Side-chain changes in a nanobody against an HxlR-type protein

The target was an HTH hxlR-type domain-containing protein from Actinomycetota.

Target sequence: MRCRSCAPLPEEVRRAADLLERRWTVSILYVSHEGAVRFNEFQQALGSIPPATLAQRLADLEKAGILERAVINARPPHVEYRLTPRGRQLRALVNALSRFAETGAGTA

Starting nanobody, numbered sequentially along the chain: QLQLVESGGGLVQAGGSMRLSCAASGSILMLTMGWHRQAPGKQRELVAAILFSRTNYDDSVKGRFTISRDNTKNTVYLQMNSLKVEDTAVYYCAREEQLMGGLVYWGQGTQVTVSS

Computed backbone of the complex, before any changes:
Amino acid sequence: MRCRSCAPLPEEVRRAADLLERRWTVSILYVSHEGAVRFNEFQQALGSIPPATLAQRLADLEKAGILERAVINARPPHVEYRLTPRGRQLRALVNALSRFAETGAGTA
Amino acid sequence: QLQLVESGGGLVQAGGSMRLSCAASGSILMLTMGWHRQAPGKQRELVAAILFSRTNYDDSVKGRFTISRDNTKNTVYLQMNSLKVEDTAVYYCAREEQLMGGLVYWGQGTQVTVSS
């Protein structure tokens, strides 16, 4: 019998992959899990990211429910992009990336 | 591995000031850096921490101590003002490691002694 009901890549996995495949997204998630919350902190940590690209990626992550944008009543007021509970679930991915990068760099 | 070397400790009169330095062997830009202290017979306690420009202080030192950093020199500072005898301790510079399961890396410490 031919497999007429073989499932393609699960839709939820495909959507997560689509989000993560965009340039800078994984790097932003890494830096966010390190504690960056302000736009300039992301810029400092990422170095060469174009500001318009950073703004777009942060907005995409907010729309995806990974970050939340909060206006902080300070003097002057400022914006923070904080990990949501859903966004914190990506810690395992960030940890795996970090371990992969370490073994590649430390292995001769 | 990031290496941390503290300096600047010594003997100071109560009410005086002192600045501790912590030189790191590599970039501290994305790292949470902190100062901890351990008084004789007591457990090591967090004094202050800094991530980017955001700071956090133990209540016992708020208003008296200031943590700061110079990313171009990979150096963290602790400015200690209005020192009290109770501030006598070995002060340790530390990196707070969130991605590696919360591991903390320490320097060897610098003694601060506050005499009355």

Every structure and binding effect described here was predicted by computer rather than measured.

Trial 1 made the change M30K in the nanobody's CDR1, where methionine lay against target A45. It was predicted to be harmful. The variant could not be placed reliably, perhaps because a charge suited this nonpolar spot poorly. The starting design remained the template, the best design so far and the basis for each next trial.

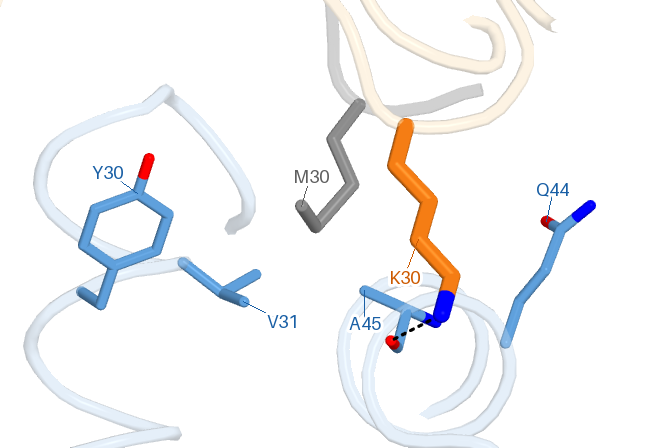
M30K near target Y30, V31, Q44 and A45, with the old side chain gray, the new one orange and target residues blue. These views use one predicted model apiece and draw its polar contacts as dashes; the text follows the consensus of the predictions, so the two can differ.

Trial 2 made R54K in CDR2, where arginine formed a salt bridge with target E41 and a hydrogen bond to the backbone of target G35. The predicted effect was harmful, and the binding position became uncertain. Since lysine kept the charge, arginine's reach and branched hydrogen-bonding tip probably mattered too.

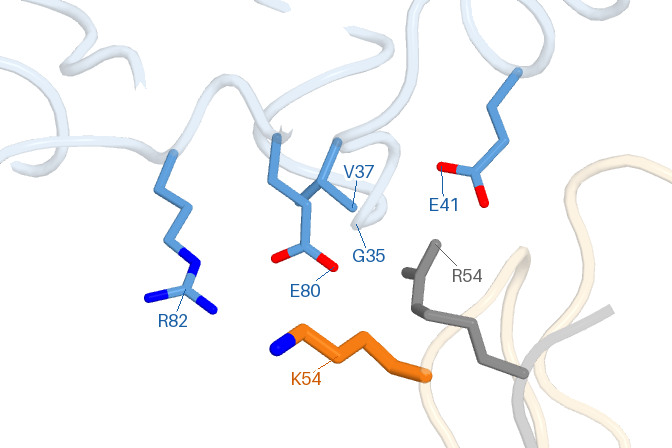
R54K beside target G35, V37 and E41.

Trial 3 introduced T32Y at a CDR1 position with no lasting target contact. The change was predicted to be harmful. No dependable complex emerged, and the contacts did not explain the loss.

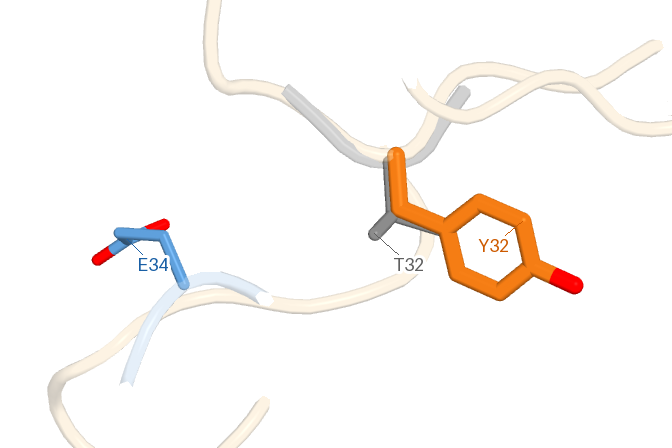
T32Y with target E34.

Trial 4 combined M30F with F52R in CDR2. Both old residues touched target A45, and F52 also met target A36 and E41. Together they were predicted to be harmful, leaving no trustworthy arrangement. Crowding at position 30 or loss of the ring at 52 could have been responsible.

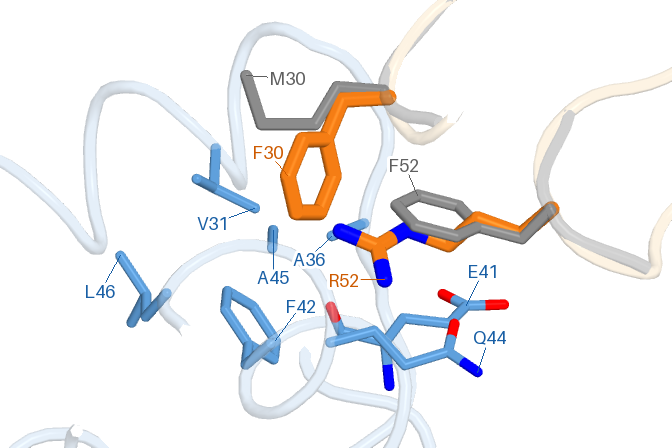
M30F and F52R laid onto the template's pose, near target V31, A36, E41 and A45.

Trial 5 paired L29Y in CDR1 with L99T in CDR3. L29 rested on target Q44, and L99 on target Y30, E34 and V94. The pair was predicted to be harmful. Its placement was unresolved, and either leucine's nonpolar contact might have been missed.

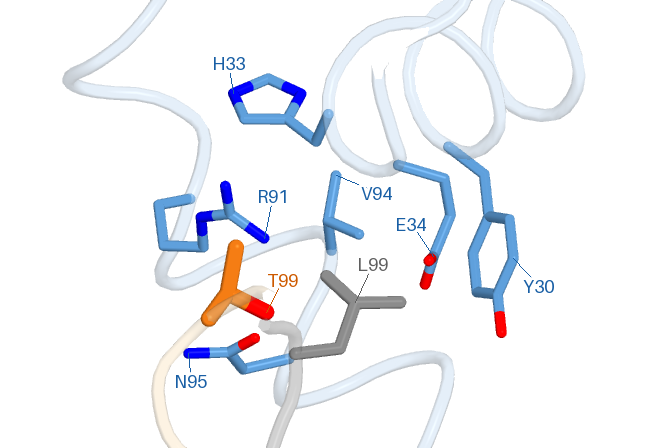
L99T laid onto the template's pose, among target Y30, E34 and V94.

Trial 6 made Q98E and L99W in CDR3, where Q98 grazed target R91 and L99 sat against target Y30, E34 and V94. The computed effect was harmful, with no clear binding geometry. An added acid near target E34 or an oversized ring was a plausible cause.

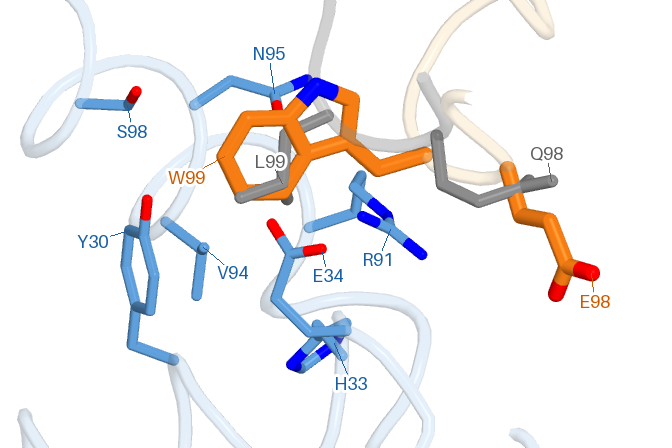
Q98E and L99W laid onto the template's pose, near target Y30, E34, R91 and V94.

Trial 7 made M30V, replacing the methionine on target A45. This was predicted to be helpful, and the variant became the template. Valine kept the same contact, so its compact, less flexible side chain may have fitted the helix surface at a lower cost in motion.

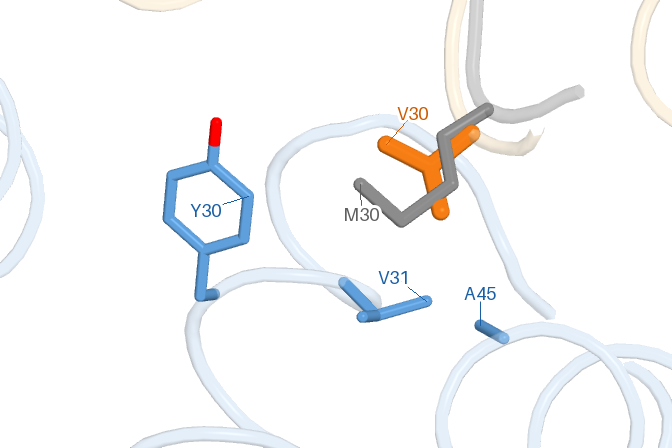
M30V beside target Y30, V31 and A45.

Trial 8 applied L29P to the CDR1 leucine touching target Q44. Proline was predicted to be harmful. It made no lasting target contact, although the backbone of nanobody Q98 gained a hydrogen bond to target E34, and nanobody M100 reached target S98. These gains apparently did not offset the lost contact or a constrained loop.

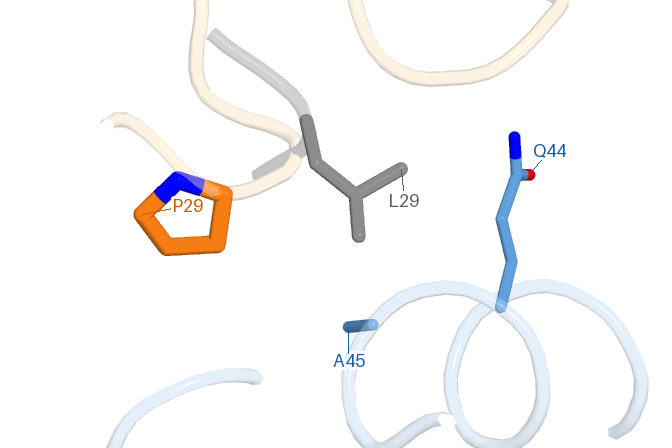
L29P with target Q44 and A45.

Trial 9 made F52V, changing the ring that covered target A36, E41 and A45. It was predicted to be very harmful, and the nanobody had no well-defined position. Valine was probably too small to span this patch of loop and helix.

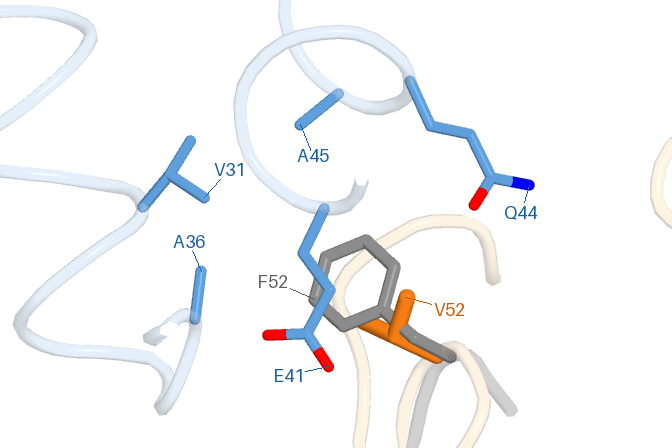
F52V laid onto the template's pose, near target A36, E41 and A45.

Trial 10 made R54Q. In this template, arginine bonded to target G35 and E41 and also lay against target R38 despite their like charges. A very harmful effect was predicted. No reliable complex remained, plausibly because neutral glutamine could not replace the salt bridge.

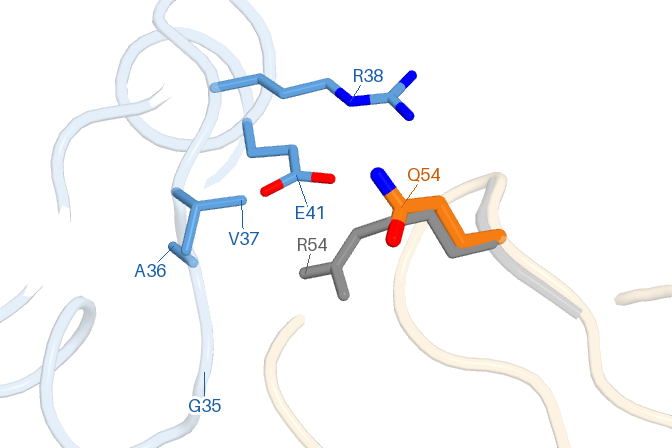
R54Q laid onto the template's pose, beside target G35, R38 and E41.

Trial 11 joined R54H to L99Y. R54 engaged target G35, R38 and E41, while L99 now leaned on target H33. The combination was predicted to be very harmful and left the binding mode uncertain. Shorter, mostly neutral histidine probably lost arginine's bonds, though tyrosine's share was unknown.

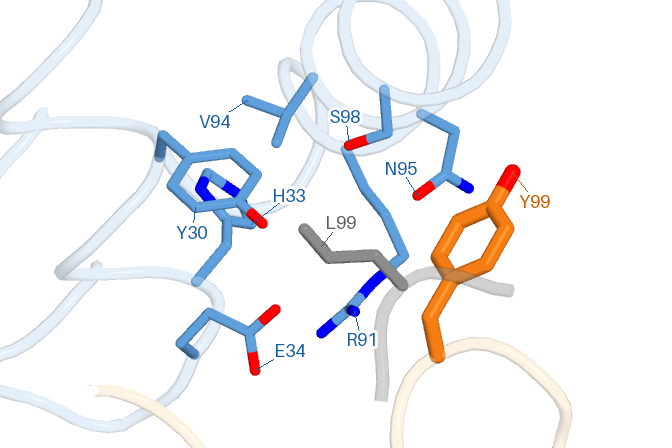
L99Y laid onto the template's pose, among target Y30, H33, E34 and V94.

Trial 12 made L31F in CDR1 and S53D in CDR2, where neither old residue touched the target consistently. The pair was predicted to be very helpful, and both changes entered the template. F31 settled against target E34, while D53 sat near the like-charged target E41. Nanobody V30 gained contact with target V31, the backbone of nanobody Q98 hydrogen-bonded to target E34, and nanobody E97 came near that same acid. Better packing may have outweighed the repulsions, but neither change was tested alone.

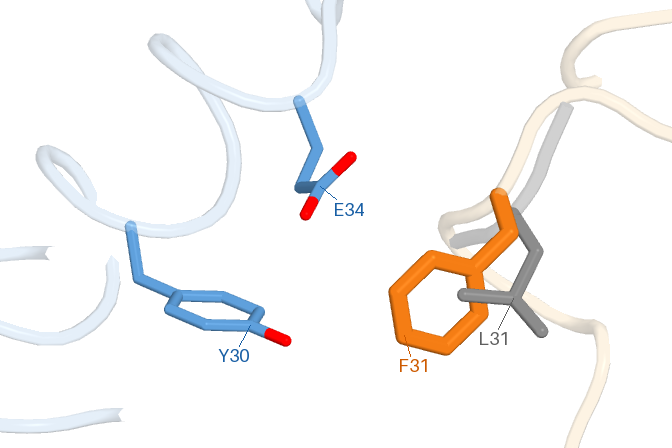
L31F beside target Y30 and E34.

Trial 13 made F52W at the ring lying on target A36, E41 and A45. It was predicted to be harmless but brought no gain, so the template kept F52. Tryptophan held those contacts and added target Q44, while nanobody R54 stopped packing against target R38. Either aromatic ring seemed able to cover the patch.

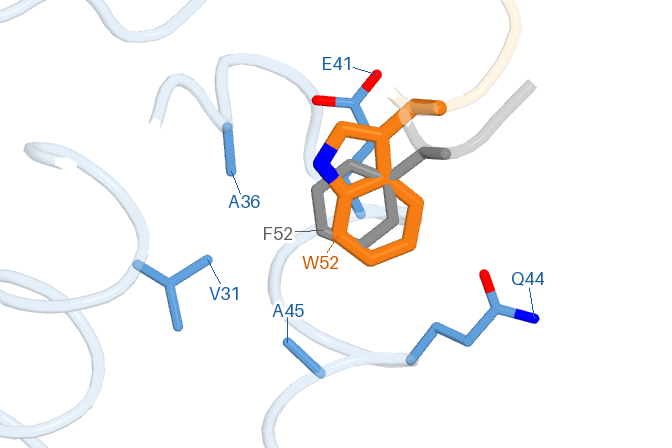
F52W with target A36, E41, Q44 and A45.

Trial 14 combined R54Y with E96S in CDR3. R54 contacted target G35, R38 and E41, whereas E96 only brushed target E34. These changes were predicted to be very harmful, and no credible placement was found. Losing the salt bridge was a likely cause, although E96S could have contributed.

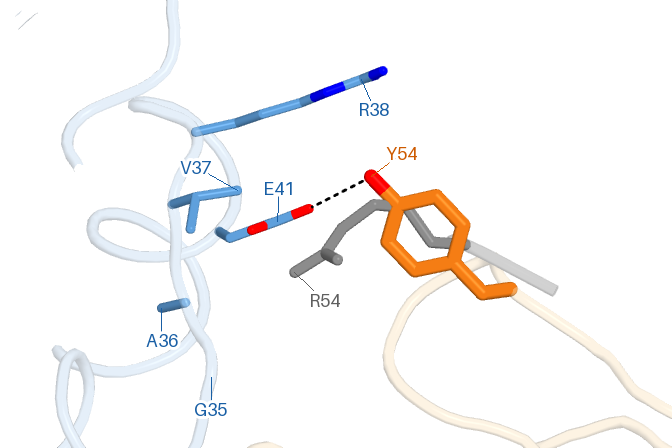
R54Y near target G35, R38 and E41.

Trial 15 made L29Q and Q98G. L29 touched target Q44, while Q98 lay against target E34 and hydrogen-bonded through its backbone to target E34 and R91. The predicted effect was very harmful. Q29 bonded to the backbone of target Q44, and G98 kept only the bond to E34. Nanobody M100 lost its backbone bond to target N95, and nanobody D53 was no longer near target E41. Glycine may have loosened CDR3, but its effect could not be separated from that of L29Q.

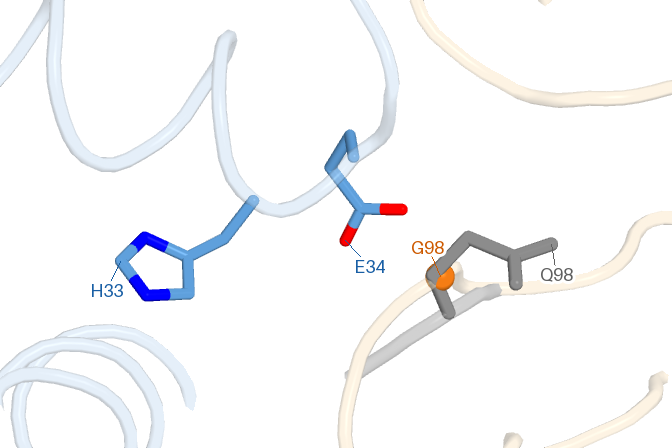
Q98G with target H33 and E34.

Trial 16 introduced L103R at a CDR3 position that had no persistent target contact. Arginine was predicted to be helpful and joined the template. It formed a salt bridge with target E102, probably extending the interface to an acid with which leucine could not pair.

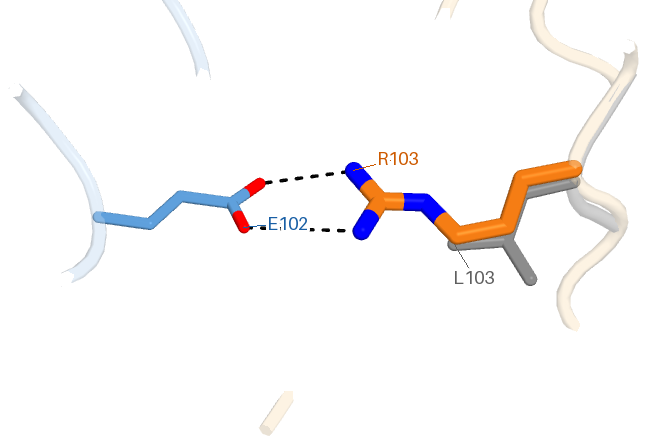
L103R with target E102.

Trial 17 made R54N, replacing the arginine that met target G35, R38 and E41. The change was predicted to be harmful. Asparagine hydrogen-bonded to target E41 but lost the other contacts, and nanobody Q98 lost its backbone bond to target R91. A short, neutral side chain seemed an incomplete substitute.

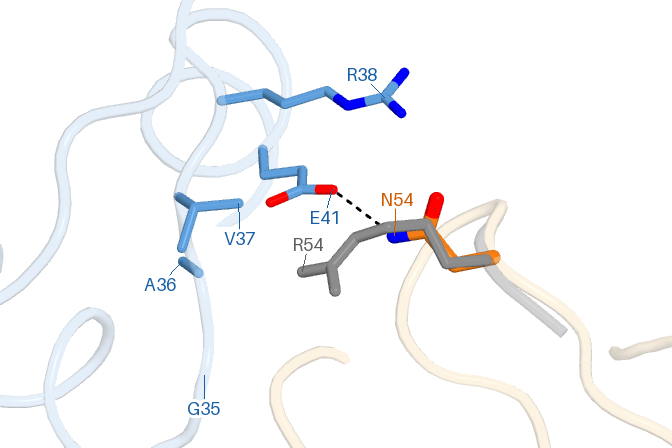
R54N beside target G35, R38 and E41.

The best design was that of trial 16, carrying M30V, L31F, S53D and L103R. It was predicted to bind far better than the start, with a confidently modelled interface.

Final sequence: QLQLVESGGGLVQAGGSMRLSCAASGSILVFTMGWHRQAPGKQRELVAAILFDRTNYDDSVKGRFTISRDNTKNTVYLQMNSLKVEDTAVYYCAREEQLMGGRVYWGQGTQVTVSS

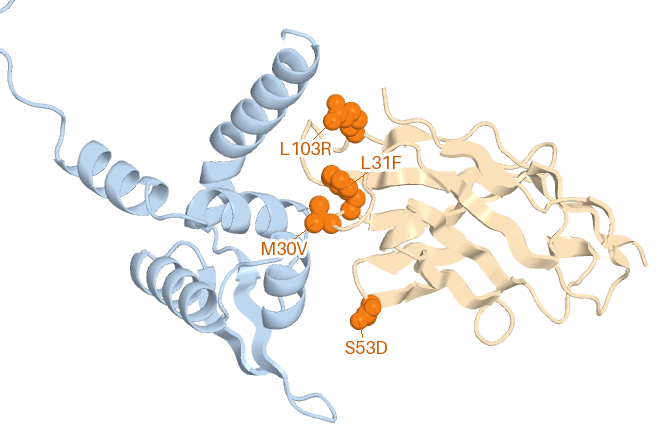
The final complex, with the target pale blue, the nanobody pale orange and side chains that differ from the start as orange spheres.

Against this target, the predictions favored a CDR2 with arginine at 54, bonding to target E41 and the backbone of target G35, and an aromatic ring at 52, either phenylalanine or tryptophan, over target A36, E41 and A45. In CDR1 they favored leucine at 29 on target Q44 and compact, nonpolar valine at 30 on target V31 and A45. Nanobody F31, against target Y30 and E34, was favored together with D53. In CDR3 the preferred design had backbone bonds from Q98 and M100 to target E34, R91 and N95, leucine at 99 among target Y30, H33, E34, V94 and N95, and arginine at 103 paired with target E102.

The predictions disfavored every replacement tried for nanobody R54, even lysine, along with valine at 52, lysine at 30, proline at 29 and tyrosine at 32. Replacing nanobody Q98 or L99 also looked unfavorable, though that evidence came only from paired changes.